Redesigning an 81-residue minibinder against TsaB, change by change

The target is TsaB, the dimerization subunit of the tRNA (adenosine(37)-N6)-threonylcarbamoyltransferase complex.

Target sequence: MPNYLSIDTSAHASVALVDYTTGSVIAQKTSPKGNDQTETLASYVRDLLEENNEQGKNLAGIFVGVGPGPFTGLRVGLVAARTFGFVWNVPVYGVMSLHALAERVLRSGESPEEFVVASDARRKELYWARYDSDGKLLDGPHVSSATELPALPVYGVGAGLYVEELESVGAKPWVRSFDWVVDAAHLVDRGMDDLLAGKDLSDTAPQYLRESDAQVPAFMKQAKA

Starting binder, the first template: MSLLERKLESDDPVERLIGRQIEPHVRRARRLGLAKNPAHDDLIAELLAAIVEFRIEKGDARPEEMEARLDRFVDVLDRKR

Folding the sequences together gives this model.
Amino acid sequence: MPNYLSIDTSAHASVALVDYTTGSVIAQKTSPKGNDQTETLASYVRDLLEENNEQGKNLAGIFVGVGPGPFTGLRVGLVAARTFGFVWNVPVYGVMSLHALAERVLRSGESPEEFVVASDARRKELYWARYDSDGKLLDGPHVSSATELPALPVYGVGAGLYVEELESVGAKPWVRSFDWVVDAAHLVDRGMDDLLAGKDLSDTAPQYLRESDAQVPAFMKQAKA
Amino acid sequence: MSLLERKLESDDPVERLIGRQIEPHVRRARRLGLAKNPAHDDLIAELLAAIVEFRIEKGDARPEEMEARLDRFVDVLDRKR
């Protein structure tokens, strides 16, 4: 049976292999916080394929997180997915990275009518987006300080970074979600639903929300003498 | 001219350094037949360059550490054989 490979490097190196027919996660690996994504990404892909007797050319496709996230980390996953897709001759599908957190809310037993998911955008800001009870995106993705979030339940690692600021504006961070990171397995659920609905996911353009997220590192700018 | 050759011939010493670090791996990918056309060749070079650039940003781009990482990405690409 063909499988999907999924990759997200918006914050961590996260890789998953998912059954095409059932949507069940066959295997997954997510790097520790602060890890060097270039150290782990290739090894994770290799290990998932080998351990499950899978070959790249036999994949049904590759899902890749398009962010939001910073330039250099996000670029590694995007270019890797595009390169694997070309070489293996399999389609590559882009998915907004925060959807992985929204999927986790749906699976959590929480039943909010509307909710926000949030991840760390550094610089005292959050990446965030707002969803309905079915996990449909209502608004976002955004980057802002915590005090700009709506007065809704907030989930994800970002919910734990600025709890007092969130509470000051009526938001309700959920403590059990404070260790939730974007993982590649949960991107596949959203991507598969979209493909089944006939949507075109071929646009893998990164979603940079701040000018600094889109800026090339200083060493590359100074490359021109 | 390919992305690799543009980096090797760049007036920018950082671009030339990146080019030299990825060159053996891009050429290995070519020998393995992984690049079926110039666009594939450029995308492979872009991947390997992105890995080097990421490590430069973290301040830890020693040549010996880069060799193993770049080699692993080419190995993963070659798995359909």

Everything below is computed: the structures are predicted, and each verdict comes from a structure prediction model's interface score, not from a measurement.

Trial 1. Ile51Ser/Lys58Asp/Arg72Lys is predicted to diminish binding, so the starting design remains the template. Ile51 and Lys58 lie on the binder's helix 3, Arg72 on helix 4. Ser51 still touches the target's Thr38, and residue 58 stays at the margin of the target's Asn35 either way. Lys72 keeps the hydrogen bond to the target's Ser43 but now sits near the target's Arg46. That proximity of like charges may contribute, though the three changes cannot be separated.

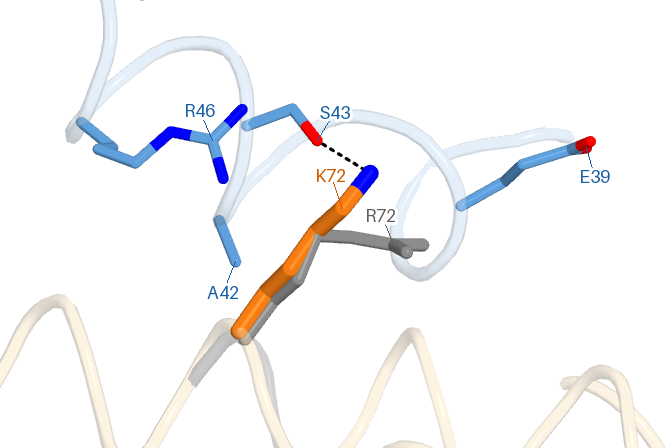
Arg72Lys, with the old side chain in gray, the new one in orange and the target's Glu39, Ala42, Ser43 and Arg46 in blue. Each close-up shows one of several predicted models, with close polar atoms joined by dashes; only those that persist from model to model count as bonds in the text.

Trial 2. His40Phe/Lys58Phe, both on helix 3, brings a large predicted loss, and the template stands. In the template, His40 rests against the target's Phe86, while Lys58 only grazes the target's Asn35. The model places neither new phenylalanine reliably, so there are no new contacts to compare. One possibility is that two more large apolar side chains suit these positions poorly, but the trial cannot say which matters.

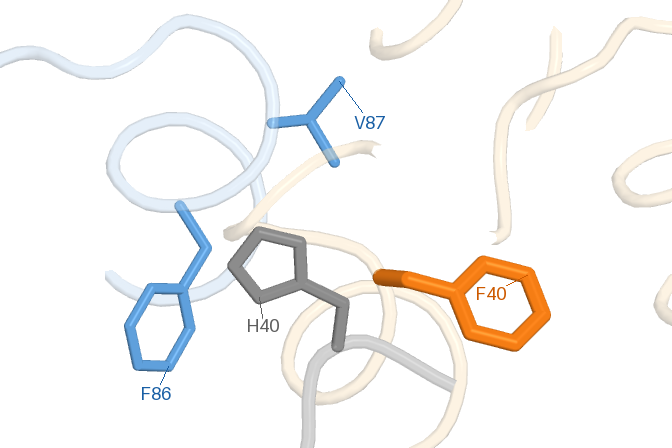
His40Phe laid onto the earlier design's pose, with the target's Phe86 and Val87.

Trial 3. Glu53Trp/Phe54Asn/Leu77Gln is far inferior by the score, and the template is kept. On helix 3, Glu53 forms a salt bridge with the target's Arg75, and Phe54 lies against a patch including the target's Gln37, Thr38 and Val76. On helix 4, Leu77 meets the target's Thr83, Phe84 and Val87. The variant has no dependable pose. Tryptophan cannot replace the charge of Glu53, which may be part of the problem, but the changes came together.

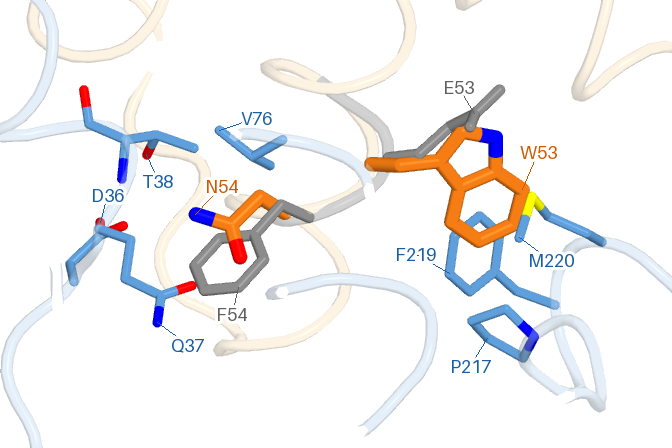
Glu53Trp and Phe54Asn laid onto the earlier design's pose, with the target's Asp36, Gln37, Thr38, Val76, Phe219 and Met220 among the residues drawn.

Trial 4. Phe54Glu/Lys80Leu/Arg81Lys is predicted to boost binding and becomes the new template. Glu54 gives up the broad contact of Phe54 but hydrogen-bonds to the target's Thr38, through both its backbone and its side chain, despite lying near the like-charged Asp36 of the target. At the end of helix 4, Leu80 now reaches the target's Arg46 and Trp88, where Lys80 had only marginal contact; in the loop beyond, Lys81 touches the target's Val87. The new polar and apolar contacts may both help, but their shares are unknown.

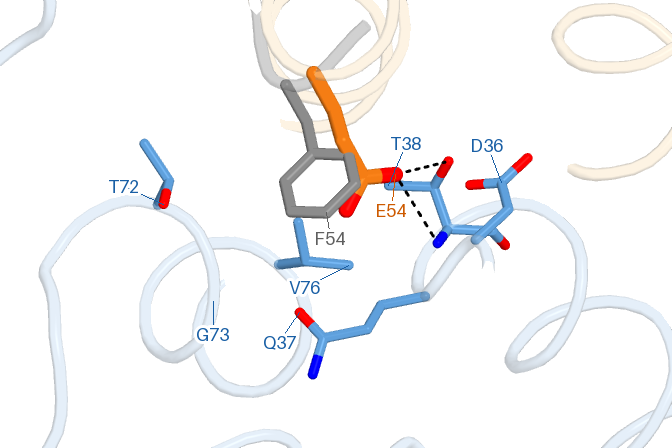
Phe54Glu, with the target's Asp36, Gln37, Thr38, Thr72, Gly73 and Val76.

Trial 5. Leu34Met/Leu47Arg/Arg69Glu produces a large predicted loss, leaving the template as it was. Leu34, in a loop, lightly touches the target's Phe86 and Val87. Leu47, on helix 3, sits against the target's Val79, Ala80 and Thr83, and Arg69, on helix 4, forms a salt bridge with the target's Glu39. No reliable pose emerges for the variant. Misplaced charge is a plausible reason: Arg47 would face a largely apolar patch, and Glu69 would face another glutamate.

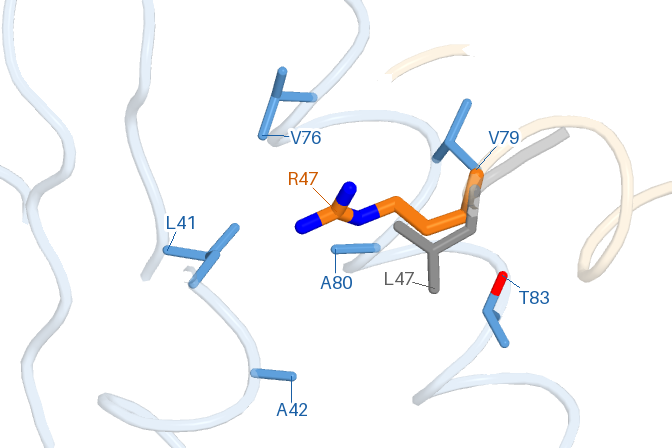
Leu47Arg, with the target's Val79, Ala80 and Thr83 among the residues drawn.

Trial 6. Leu77Tyr, a single change on helix 4, is predicted to diminish binding greatly; the template does not move. Leu77 now has only light contact with the target's Phe84, whereas Tyr77 presses on both Thr83 and Phe84 of the target. Glu57 also gains a hydrogen bond to the target's Thr72, while Ile44 loses the target's Phe86. More contact thus accompanies a much poorer score. Tyrosine's extra bulk may disturb the fit, but the contacts do not settle it.

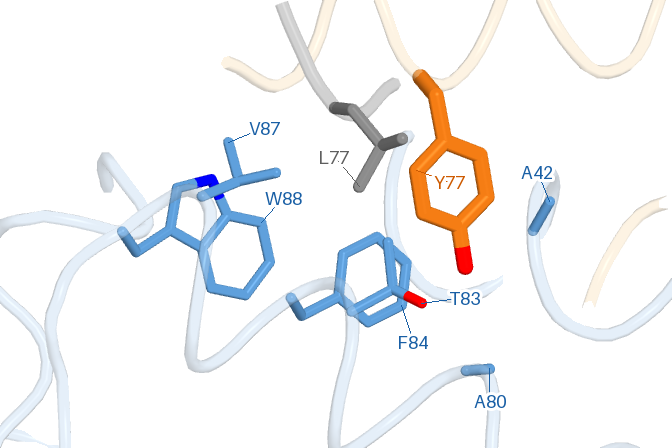
Leu77Tyr, with the target's Thr83, Phe84, Val87 and Trp88 among the residues drawn.

Trial 7. Leu47Ile, alone on helix 3, is far inferior by the score, and the template carries on unchanged. Ile47 keeps the target's Val79 and Ala80 but exchanges Thr83 for Thr38. Nearby, Glu54 moves away from the target's Asp36 and touches Gln37 instead. The two side chains are equally apolar and equal in size, so the likely difference is shape: isoleucine branches closer to the backbone.

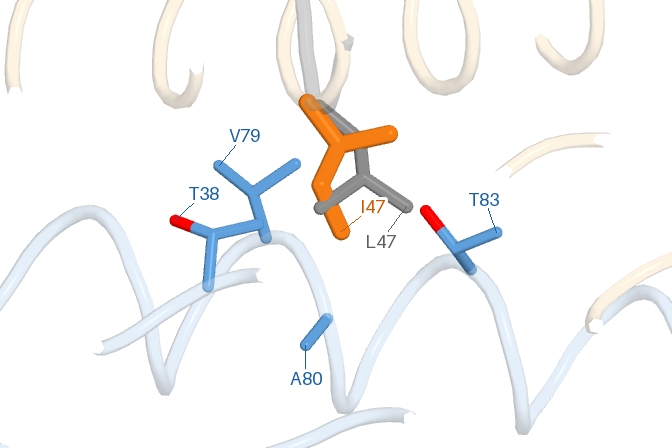
Leu47Ile, with the target's Thr38, Val79, Ala80 and Thr83.

Trial 8. Leu34Val/Glu54Leu is predicted to diminish binding, and the template holds. Val34 has the same light contact with the target's Phe86 and Val87 as Leu34. Leu54 still touches the target's Thr38 and adds Thr72, but its side chain cannot form the hydrogen bonds that Glu54 makes to Thr38. Losing them may outweigh the relief from the target's nearby Asp36. Glu53 also loses contact with the target's Phe219.

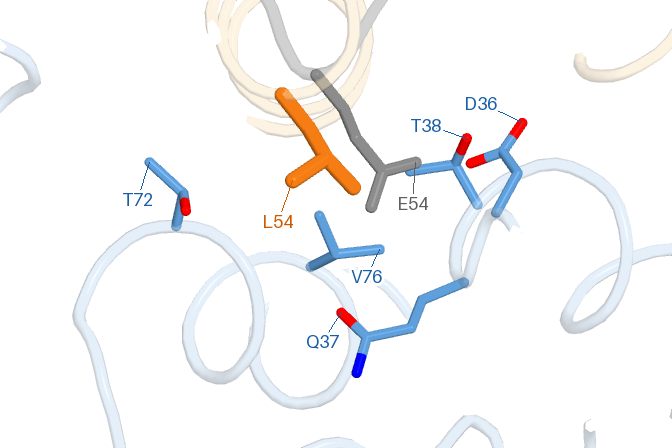
Glu54Leu, with the target's Asp36, Gln37, Thr38, Thr72 and Val76.

Trial 9. Glu15Gln/Arg79Ser is superior by the score and becomes the template. On helix 2, Glu15 touches the target's Ala223; Gln15 instead contacts the target's Met220 and hydrogen-bonds to its backbone. On helix 4, Ser79 gives up the salt bridge of Arg79 with the target's Glu50 and barely reaches the target's Arg46. Leu47 also gains contact with the target's Thr38. The new hydrogen bond may help compensate for the lost salt bridge, but the pair cannot be split.

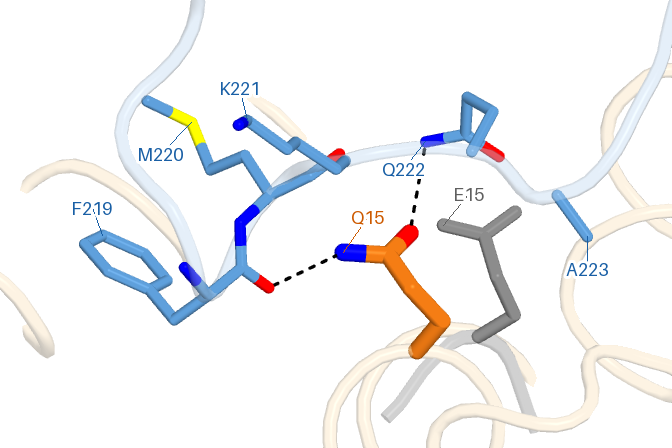
Glu15Gln, with the target's Phe219, Met220, Lys221, Gln222 and Ala223.

Trial 10. His40Ala/Phe73His causes a large predicted loss, and the template is retained. Ala40, on helix 3, still touches the target's Phe86. On helix 4, Phe73 lies firmly against the target's Thr38 and Ala42, but His73 makes only slight contact there. Arg72 gains a salt bridge with the target's Glu39, while Leu43, Ile44 and Glu46 lose contacts with Val79, Phe86 and Arg75 of the target. Both new side chains are smaller, so weaker packing is a reasonable inference.

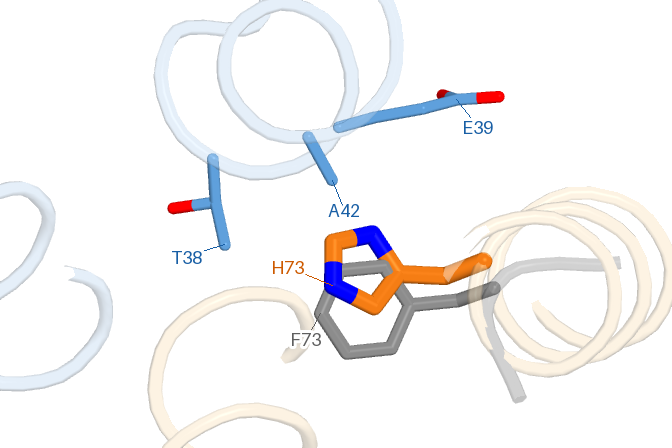
Phe73His, with the target's Thr38, Glu39 and Ala42.

Trial 11. Ile51Met/Glu54Gln, both on helix 3, is far inferior by the score; the template stays put. Met51 keeps the same partners as Ile51, the target's Thr38 and Glu39. Gln54 retains its hydrogen bonds to Thr38 but loses the one to the backbone of the target's Gln37, along with contact to Asp36. Removing the like charge near Asp36 therefore brings no predicted benefit here. The lost hydrogen bond may contribute, but it hardly seems enough to explain so large a drop.

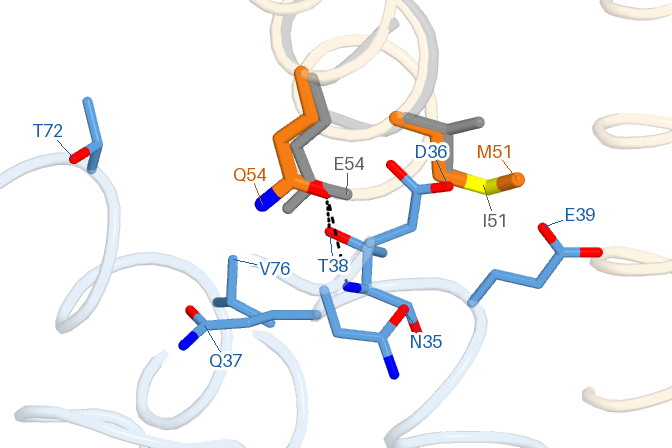
Glu54Gln and Ile51Met, with the target's Asp36, Gln37, Thr38 and Glu39 among the residues drawn.

Trial 12. Ala39Glu, a single change on helix 3, is predicted to boost binding, and it is carried into the template. Neither Ala39 nor Glu39 has a steady contact with the target. Elsewhere, Leu34 gains the target's Val87 and Ala50 loses Arg75. These small shifts do not explain the gain; an indirect effect of the added negative charge is possible, but nothing here demonstrates it.

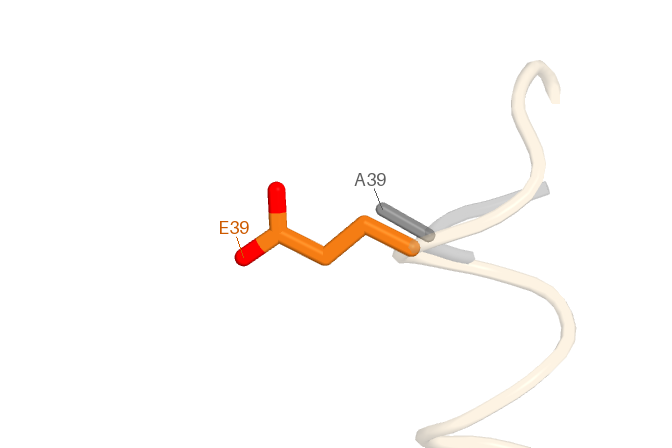
Ala39Glu, with no target residue close enough to be drawn.

Trial 13. Lys81Ile, in the loop after helix 4, is predicted to diminish binding greatly, so the template remains. Ile81 settles against the target's Val87, which Lys81 only brushes, and Leu80 gains the target's Val45, while Leu34 loses Val87. Apolar contact increases at this position, yet the score falls sharply. Loss of the lysine's positive charge may matter, though no contact shows how.

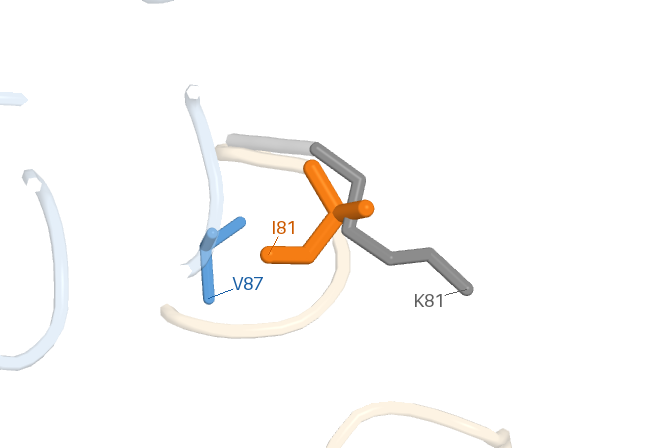
Lys81Ile, with the target's Val87.

Trial 14. Lys58Thr, at the far end of helix 3, is inferior by the score, and the template is not replaced. Lys58 now contacts the target's Asn35 and forms a salt bridge with Asp36. Thr58, shorter and uncharged, only skims Asn35. The missing salt bridge is the likeliest reason, although Leu34 also loses contact with the target's Val87.

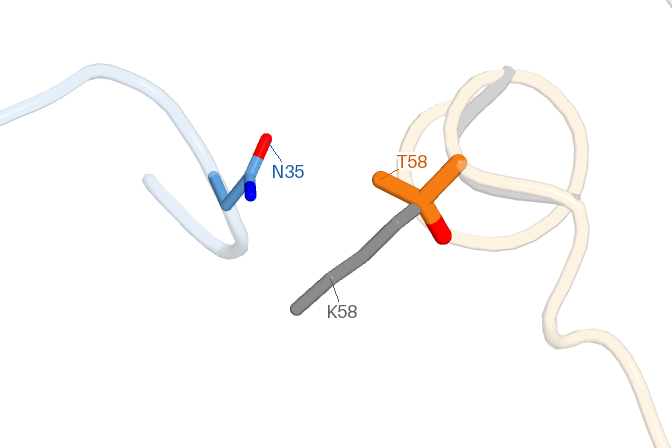
Lys58Thr, with the old binder laid onto the new pose and the target's Asn35.

Trial 15. Arg69His, on helix 4, gives a predicted loss, and the template is unchanged. His69 still touches the target's Glu39 but no longer forms the salt bridge of Arg69, probably because histidine is mostly uncharged at neutral pH. New contacts from Arg6, Asp12 and Val14 to the target's Ala225, Gln222 and Phe219 do not rescue the score.

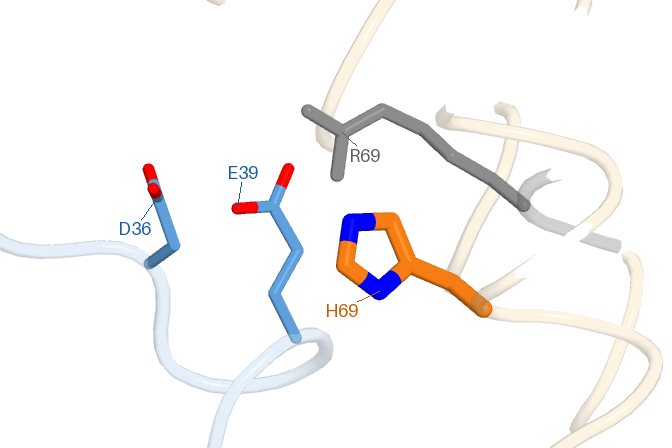
Arg69His, with the target's Asp36 and Glu39.

The best design is therefore the template set in trial 12. It carries Glu15Gln/Ala39Glu/Phe54Glu/Arg79Ser/Lys80Leu/Arg81Lys and is predicted to be far superior to the start.

Final binder: MSLLERKLESDDPVQRLIGRQIEPHVRRARRLGLAKNPEHDDLIAELLAAIVEERIEKGDARPEEMEARLDRFVDVLDSLK

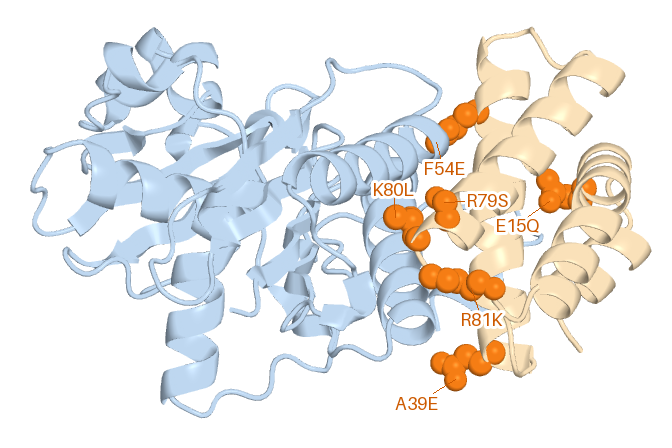
The whole final complex, with the target in pale blue, the binder in pale orange and the side chains that differ from the start as orange spheres.

For this target, the predictions favor a binder whose helices 3 and 4 combine a closely fitted apolar core with well-placed charges. Leucine is the clearest need at positions 47 and 77: even isoleucine at 47 or tyrosine at 77 is costly alone. Phe73, against the target's Thr38 and Ala42, and His40, against Phe86, also look worth keeping, though their replacements were tested only in combination. Leu80 arrived in a favorable set and offers apolar contact near the target's Trp88.

Among the charged positions, Lys58 and Arg69 suit the target's acidic Asp36 and Glu39, and losing either salt bridge lowers the score. Lys81 should stay positive rather than become isoleucine, for reasons the contacts leave open. Glu53 pairs with the target's Arg75, but its value was not isolated. Glutamate is the favored choice at 54, where asparagine, leucine and glutamine all appeared in losing combinations. Glu39 helps on its own without touching the target. What to avoid is swapping side chains on apolar character or contact count alone: trials 6 and 13 both add contact and lose heavily.